Student: The target is a response regulatory domain-containing protein from Planctomycetota.

Target sequence: MKKRVLDVGNCVPDHSSIKHFLGKHFDCEVMQADGAEDALAALRSGPVDLVLVNRKLDMDYSDGIEIIRQIKADADLAKVPAMLITNYDEHQQAAMEIGALRGFGKLELAKPETVAKLQPILGKAKA

Starting minibinder: GSSEEEEEVRRELRRLVREIEELLRELARLARERDLPEEAEQVRESREQMEYLARKARQGEDPEIYIEILEELKEHLKKRIRRARAQ

In silico complex, binder last:
């Protein structure tokens, strides 16, 4: 069954890199949102298996963790797995404290550990 | 691909990397001169992304996707420079 991933707050080249990585390894569709308003609208419009949120939103440099906080505070959305996209462990720890899963950074897209991290959510990786 | 197509890809990649490096230098200059820490961070991340994508394009069997993302990075850096100049 095809998984649905919502990618929030990344600039065009970063979204393209994440989409390419996910499509290479998993049977999934990747959707894009720029900030809280359109991310929450997308989450409410249909099923989402994983939401990825950039640490600093491209549109206005605001903190993406606040979007995760809103997701986890909403009873209808709190069960959706959420990950913060950052290379900084401090920010990953902060996101996990509010209910996110440990995410990954854009520099980790080449690593097999990133694929392994996503398999419980997105299904068995392609060969 | 043909040898001619492979040479064209390598030529295009070298041109693109050179252009991106010039944009990174300009954005770094603006970030320093105007005290723009978010742009300084962008320069560091984009340089690493460029190096990764260029390596994949040189090594990969299908370089077109990496070149396309590099073109997107180039256009994104131009936008960041325009934004930085307006500040």
């Amino acid at each position: 069954m095809k998984k649905r991933v919502l990618d929030v707050g990344n600039c065009v080249p970063d979204h393209s890199s994440i989409k390419h990585f996910l499509g290479k390894h998993f049977d999934c569709e990747v959707m894009q949102a720029d900030g809280a308003e359109d991310a929450l609208a997308a989450l409410r419009s249909g099923p989402v298996d994983l939401v990825l949120v950039n640490r600093k939103l491209d549109m206005d440099y605001s903190d993406g963790i606040e979007i995760i906080r809103q997701i986890k505070a909403d009873a209808d959305l709190a069960k959706v797995p959420a990950m913060l996209i950052t290379n900084y462990d401090e920010h990953q720890q902060a996101a996990m404290e509010i209910g996110a899963l440990r995410g990954f950074g854009k520099l980790e897209l080449a690593k097999p550990e990133t694929v392994a991290k996503l398999q419980p959510i997105l299904g068995k990786a392609k060969a | 691909g043909s040898s001619e197509e492979e040479e064209e890809v390598r030529r295009e990649l070298r041109r693109l990397v050179r252009e991106i490096e010039e944009l990174l230098r300009e954005l770094a200059r603006l970030a320093r001169e105007r005290d723009l820490p978010e742009e300084a961070e962008q320069v560091r991340e984009s340089r690493e992304q460029m190096e990764y994508l260029a390596r994949k394009a040189r090594q990969g069997e299908d370089p077109e996707i990496y070149i396309e993302i590099l073109e997107e990075l180039k256009e994104h850096l131009k936008k960041r420079i325009r934004r930085a100049r307006a500040q």

Tutor: Every structure and outcome here reflects a computer's prediction of the interface, not a measurement at the bench.

Student: The first round makes two swaps in the binder's third helix, E72D and R80I. What happens?

Tutor: The predicted effect is strongly negative. Asp72 still lies against the target's Val12 and Pro13 but lacks Glu72's hydrogen bond to Ser16. The binder's Arg80 has a salt bridge to the target's Asp58 and both hydrogen-bonds to and rests against Tyr61, whereas the short, uncharged Ile80 only grazes that ring. The binder's Arg83 loses its bond to Tyr61 too. Stripping these polar links may explain the drop, though neither swap can be singled out. The starting design remains the incumbent.

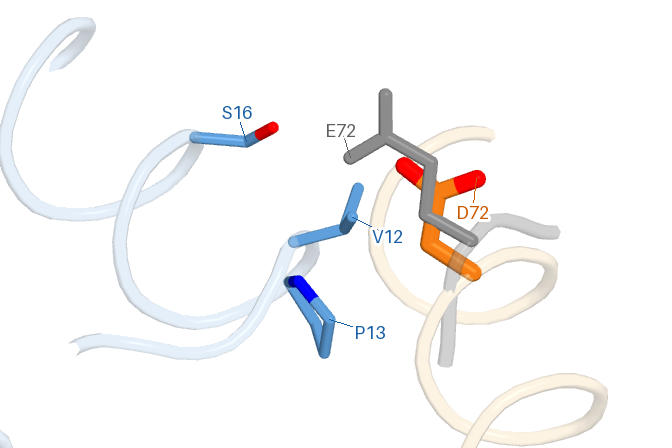
E72D beside the target's Val12, Pro13 and Ser16, with the old side chain gray, the new one orange and target residues blue. The close-ups each come from a single predicted structure, whose polar contacts are dashed; the discussion ignores those that don't recur across predictions.

Student: What about Q49N, in the second helix?

Tutor: It is expected to help a great deal, and this design becomes the incumbent. Gln49 hydrogen-bonds to the target's Asp14 and Ser17, while the shorter Asn49 keeps only the Asp14 bond. Elsewhere, the binder's Glu39 and Gln42 settle against the target's Tyr61, although Arg80 no longer leans on it. The binder's Glu45 gains a salt bridge to the target's Arg55, and the binder's Lys56 is no longer near the target's like-charged Lys24. Perhaps the smaller amide lets the whole helix seat better.

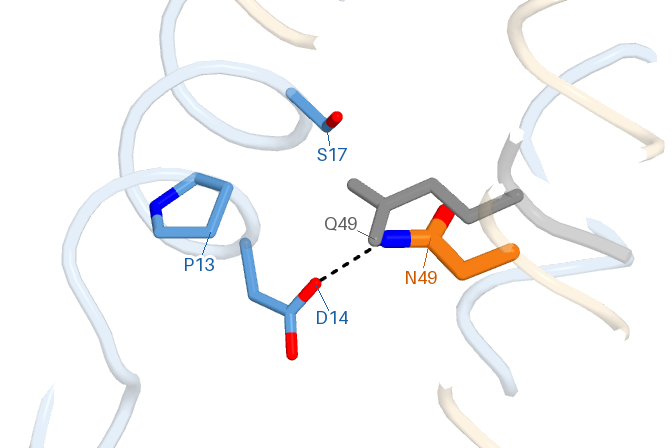
Q49N with the target's Pro13, Asp14 and Ser17.

Student: Does a large aromatic side chain, R44W, change anything?

Tutor: The predicted effect is neutral. Arg44, on the second helix, has no lasting contact with the target, and Trp44 merely brushes the target's Tyr88, probably burying too little surface to matter. The binder's Ile69 also picks up the target's Ser17, but the incumbent stays.

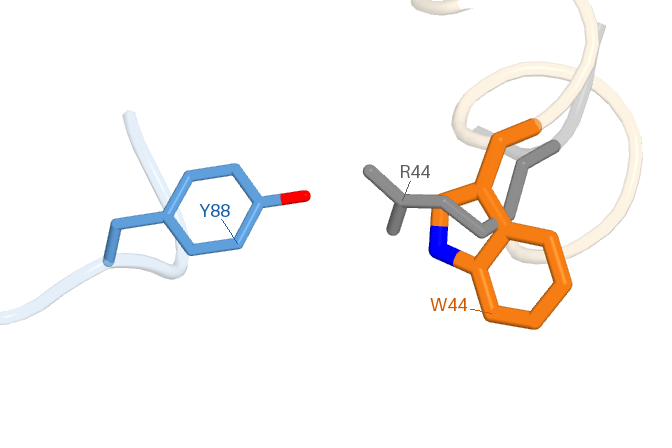
R44W near the target's Tyr88.

Student: And I65V, on the third helix?

Tutor: The calculation has no preference, so Ile65 stays. Both side chains rest against the target's His20, which suggests that isoleucine's extra carbon is dispensable.

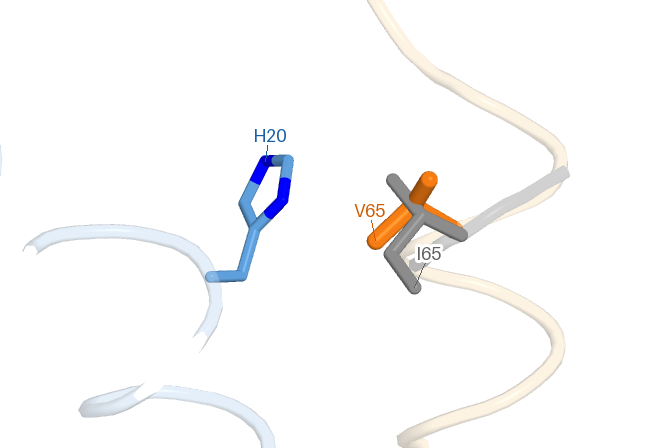
I65V beside the target's His20.

Student: Next come Y52F and L73Y together, one on each of those helices.

Tutor: The pair is computed to be favorable, and both swaps enter the incumbent. Tyr52 only skims the target's Leu107, Leu109 and Ala110, while Phe52 nestles against them. A ring without a hydroxyl plausibly suits that nonpolar patch. Leu73 touches the target's Pro13; Tyr73 keeps that contact and extends to Asp14, with a hydrogen bond.

Meanwhile the binder's Asn49 gives up its own bond to Asp14 and lies against the target's Lys106. The binder's Ile69 gains the target's Ser17, and the binder's His76 loses a hydrogen bond to the target's Asp58. The credit can't be divided between the swaps.

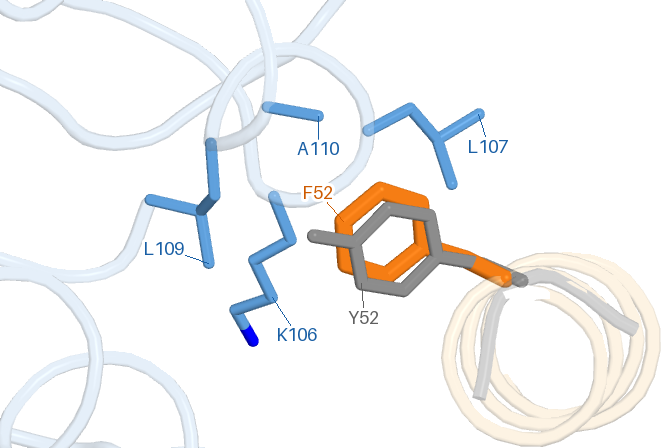
Y52F with the target's Lys106, Leu107, Leu109 and Ala110.

Student: How does R18G fare, in the first helix?

Tutor: It is expected neither to help nor to hurt, and isn't kept. Neither Arg18 nor Gly18 engages the target. Glycine generally destabilizes helices, but no such cost shows here.

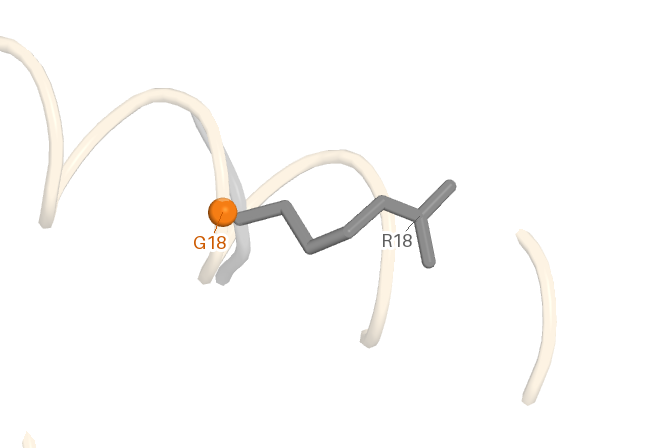
R18G, with no target residue near enough to be drawn.

Student: What do Q42N and E72L do together?

Tutor: They are disfavored by the calculation, so the incumbent holds. Asn42 touches the target's Tyr61, as Gln42 does. Leu72 keeps Glu72's contact with the target's Val12 and Pro13, but its hydrocarbon side chain can't hydrogen-bond to Ser16. The binder's Arg80 also loses its bond to Tyr61. That disturbance may contribute, though this round can't separate the causes.

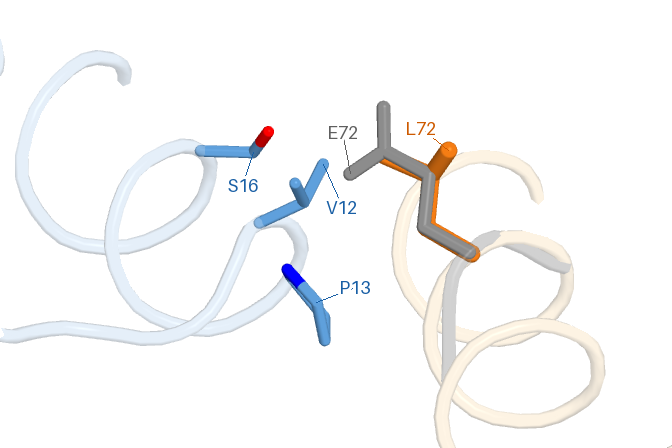
E72L with the target's Val12, Pro13 and Ser16.

Student: Suppose E72L comes with H76Y, a helical turn away.

Tutor: That combination is expected to hurt, and is dropped. Leu72 again lacks the bond to the target's Ser16. Tyr76 keeps His76's contacts with the target's Cys11 and Pro13, and reaches Asp58 with a hydrogen bond. The binder's Asn49 also regains its bond to the target's Asp14. With those additions, the contacts don't readily explain the decline.

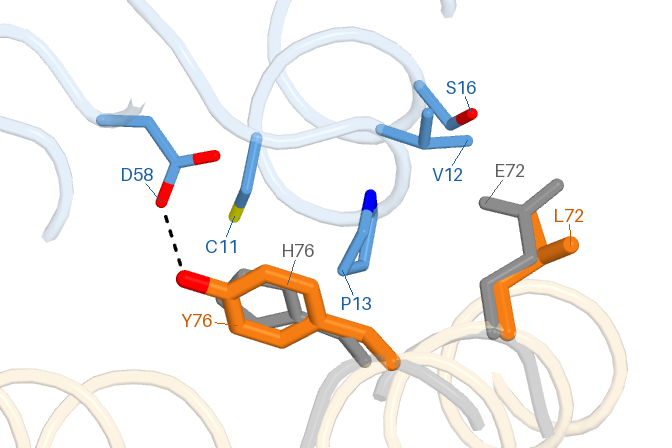
H76Y and E72L with the target's Cys11, Val12, Pro13, Ser16 and Asp58.

Student: What does I65V do on the present incumbent?

Tutor: Its predicted effect is again neutral, and it is left out. Valine takes over isoleucine's contact with the target's His20.

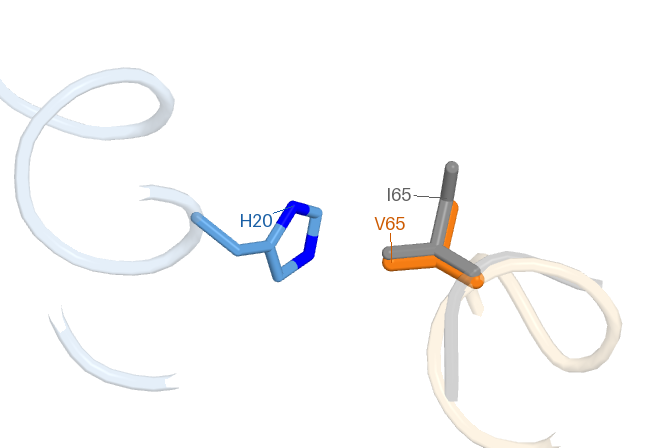
I65V next to the target's His20.

Student: And I65V combined with E72L?

Tutor: The pair is computed to be level with the incumbent, which stays. Val65 still meets the target's His20, and Leu72 covers Val12 and Pro13. The bond to the target's Ser16 goes without an evident penalty, so its loss alone is unlikely to explain the earlier declines.

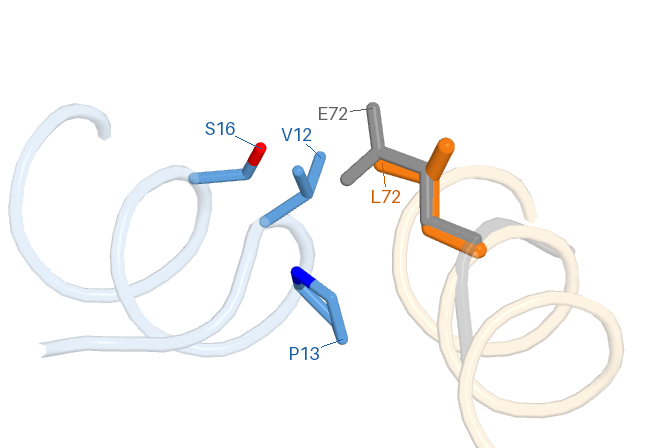
E72L against the target's Val12, Pro13 and Ser16.

Student: What about H76Y by itself?

Tutor: The calculation neither favors nor disfavors it, so His76 remains. Either ring lies against the target's Cys11 and Pro13. Tyrosine adds the hydrogen bond to Asp58, and the binder's Asn49 bonds to the target's Asp14 again. An exposed hydrogen bond often just replaces one to water, which may be why nothing is gained.

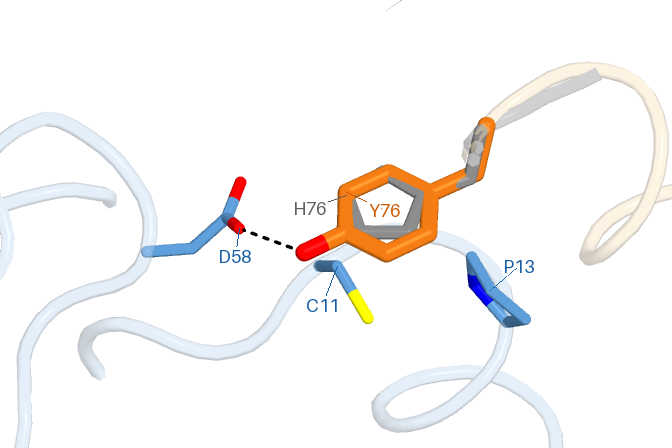
H76Y with the target's Cys11, Pro13 and Asp58.

Student: Back on the second helix, how does E38D do?

Tutor: No real change is predicted, and Glu38 is retained. It forms a salt bridge with the target's Lys56 and leans on Tyr61. The shorter Asp38 keeps only the Tyr61 contact, so the bridge seems to contribute little.

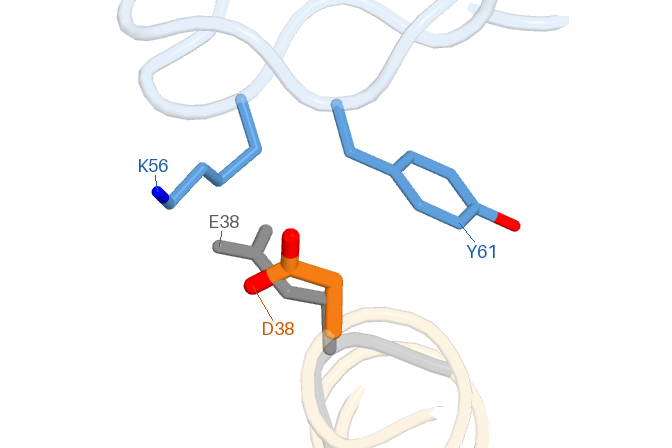
E38D near the target's Lys56 and Tyr61.

Student: Now E4M along with E72L?

Tutor: The predicted effect is negligible, and neither is adopted. Position 4, on the binder's first helix, makes no regular target contact as glutamate or methionine. Leu72 stays against the target's Val12 and Pro13 without Glu72's bond to Ser16.

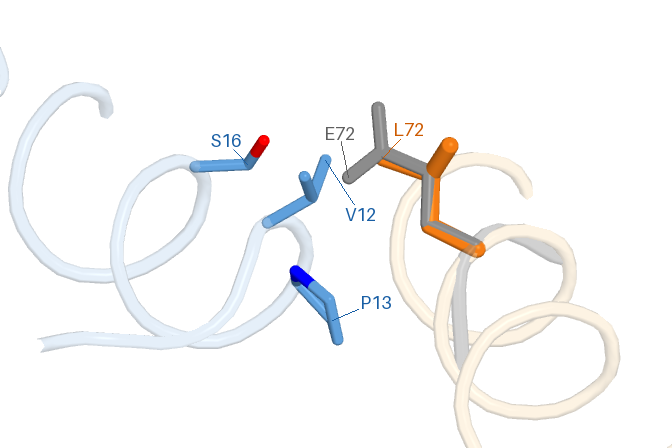
E72L alongside the target's Val12, Pro13 and Ser16.

Student: What happens with Y66H and H76Y, both on the third helix?

Tutor: Together they are computed to be neutral, leaving the incumbent in place. Tyr66 rests on the target's His20, which the smaller His66 hardly reaches. Tyr76 again adds Asp58 to its contacts with the target's Cys11 and Pro13. The binder's Asp62 gains a hydrogen bond to the target's His20 and a salt bridge to Lys24, while the binder's Glu72 slips off the target's Val12. The gains and losses may cancel.

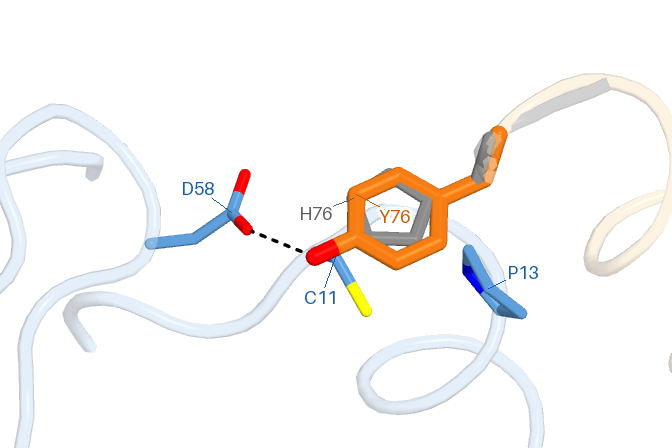
H76Y beside the target's Cys11, Pro13 and Asp58.

Student: And E72L with no other swap?

Tutor: It is expected to make little difference, so Glu72 stays. Leucine keeps the contact with the target's Val12 and Pro13 and forgoes the Ser16 bond. Since H76Y alone is also neutral, their joint decline seems to belong to the combination. The decline with Q42N likewise points to that swap or to the pairing.

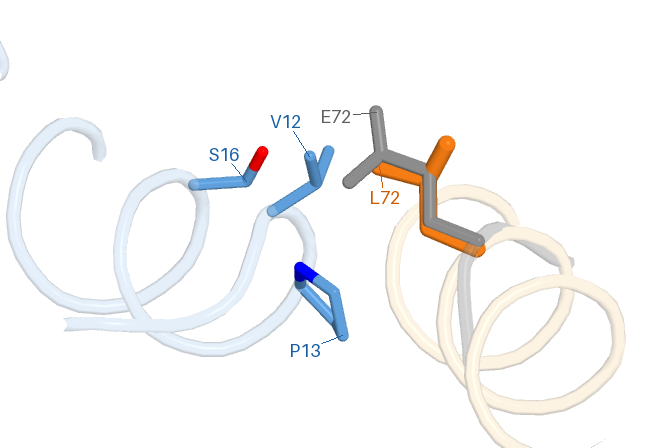
E72L and the target's Val12, Pro13 and Ser16.

Student: Does removing a charge with E48Q matter?

Tutor: The calculation is indifferent, and the swap isn't carried forward. On the second helix, Glu48 and Gln48 both lie against the target's Leu107. A leucine offers no charge to pair with, so their shared carbon stem probably does the work.

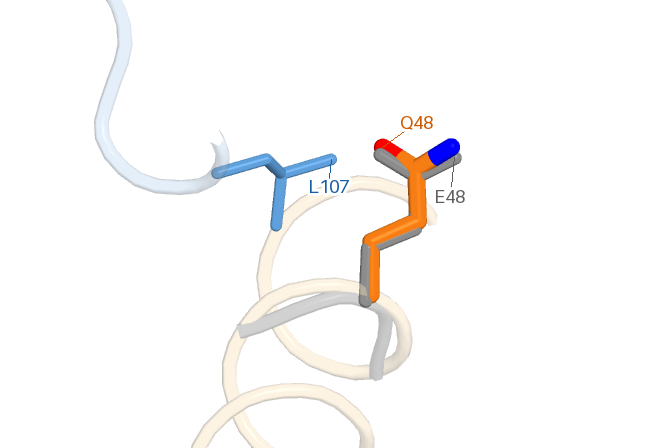
E48Q beside the target's Leu107.

Student: How about a nonpolar side chain at position 38, E38L?

Tutor: The predicted effect is neutral, so the incumbent stands. Leu38 keeps Glu38's contact with the target's Tyr61 and can't form the salt bridge to Lys56. As with aspartate, that bridge looks optional.

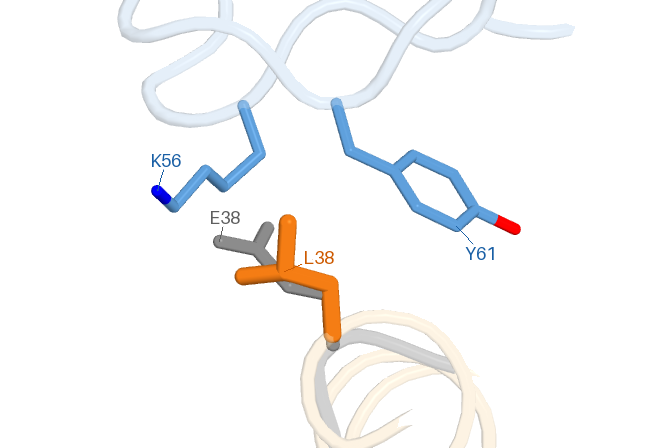
E38L with the target's Lys56 and Tyr61.

Student: What comes of I67L paired with H76Y?

Tutor: They are computed to be neither favorable nor unfavorable, and aren't kept. Position 67 is on the binder's third helix, but neither side chain there holds a contact with the target. Tyr76 covers the target's Cys11 and Pro13 like His76, and its added bond to Asp58 again brings no advantage.

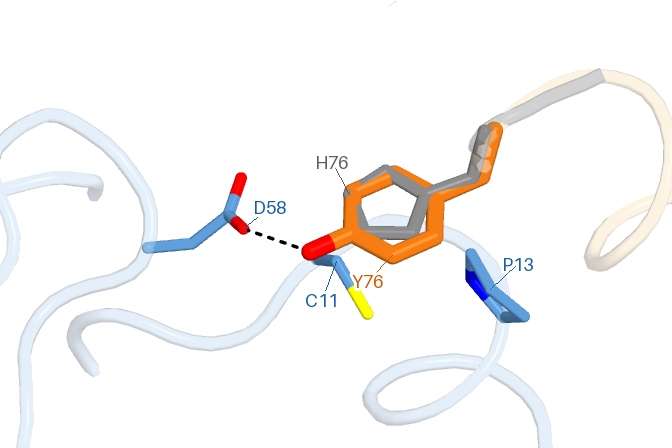
H76Y among the target's Cys11, Pro13 and Asp58.

Student: And E19Q with E72L?

Tutor: No appreciable shift is expected, and the incumbent remains. Glu19 and Gln19, on the binder's first helix, both stay out of the interface. Leu72 once more preserves the contact with the target's Val12 and Pro13 while losing the Ser16 bond.

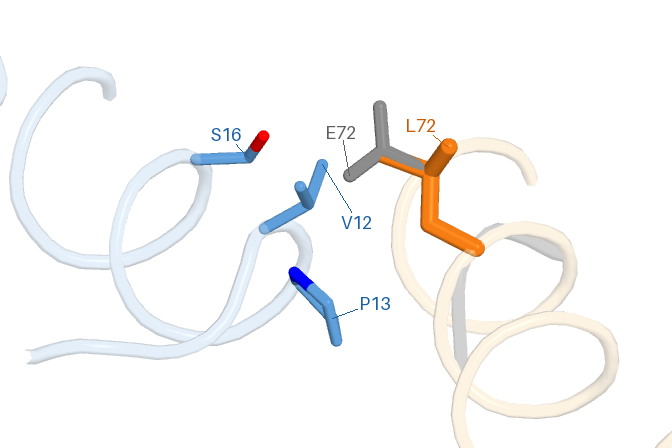
E72L near the target's Val12, Pro13 and Ser16.

Student: Which design is best overall?

Tutor: The one carrying Q49N, Y52F and L73Y. The calculation favors it strongly over the start and is confident about its interface.

Final minibinder: GSSEEEEEVRRELRRLVREIEELLRELARLARERDLPEEAEQVRESRENMEFLARKARQGEDPEIYIEILEEYKEHLKKRIRRARAQ

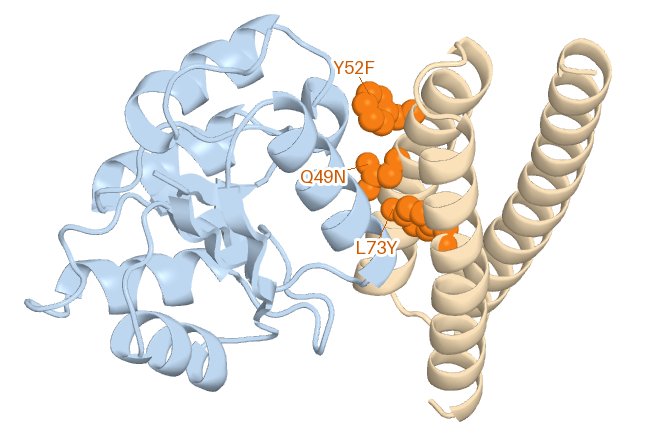
The final complex, with the target pale blue, the binder pale orange and side chains that differ from the start as orange spheres.

Student: So what does this target want from a binder?

Tutor: The predictions favor a face built from the binder's second and third helices. At position 49 they prefer asparagine to the longer glutamine, the largest gain. They also favor two aromatics, tested only together: Phe52 on the target's Leu107, Leu109 and Ala110, and Tyr73 lying on Pro13 and hydrogen-bonding to Asp14. The binder's Ile69, Glu72 and His76 complete the cover around the target's Pro13, while Ile65 and Tyr66 meet the target's His20.

At the other end, the modelled interface surrounds the target's Tyr61 with the binder's Glu38, Glu39, Gln42, Arg80 and Arg83, and pairs the target's Arg55 with the binder's acidic Glu41 and Glu45. Binder positions 38, 48, 65, 72 and 76 each tolerate a substitute that keeps their close packing, and the swaps tried away from the interface bring nothing.

The predictions argue against D72 with I80 most strongly, and also against leucine at 72 combined with Asn42 or Tyr76. Two of those three pairings cost Arg80 its hydrogen bond to the target's Tyr61, so keeping that arginine and its polar surroundings is the cautious choice.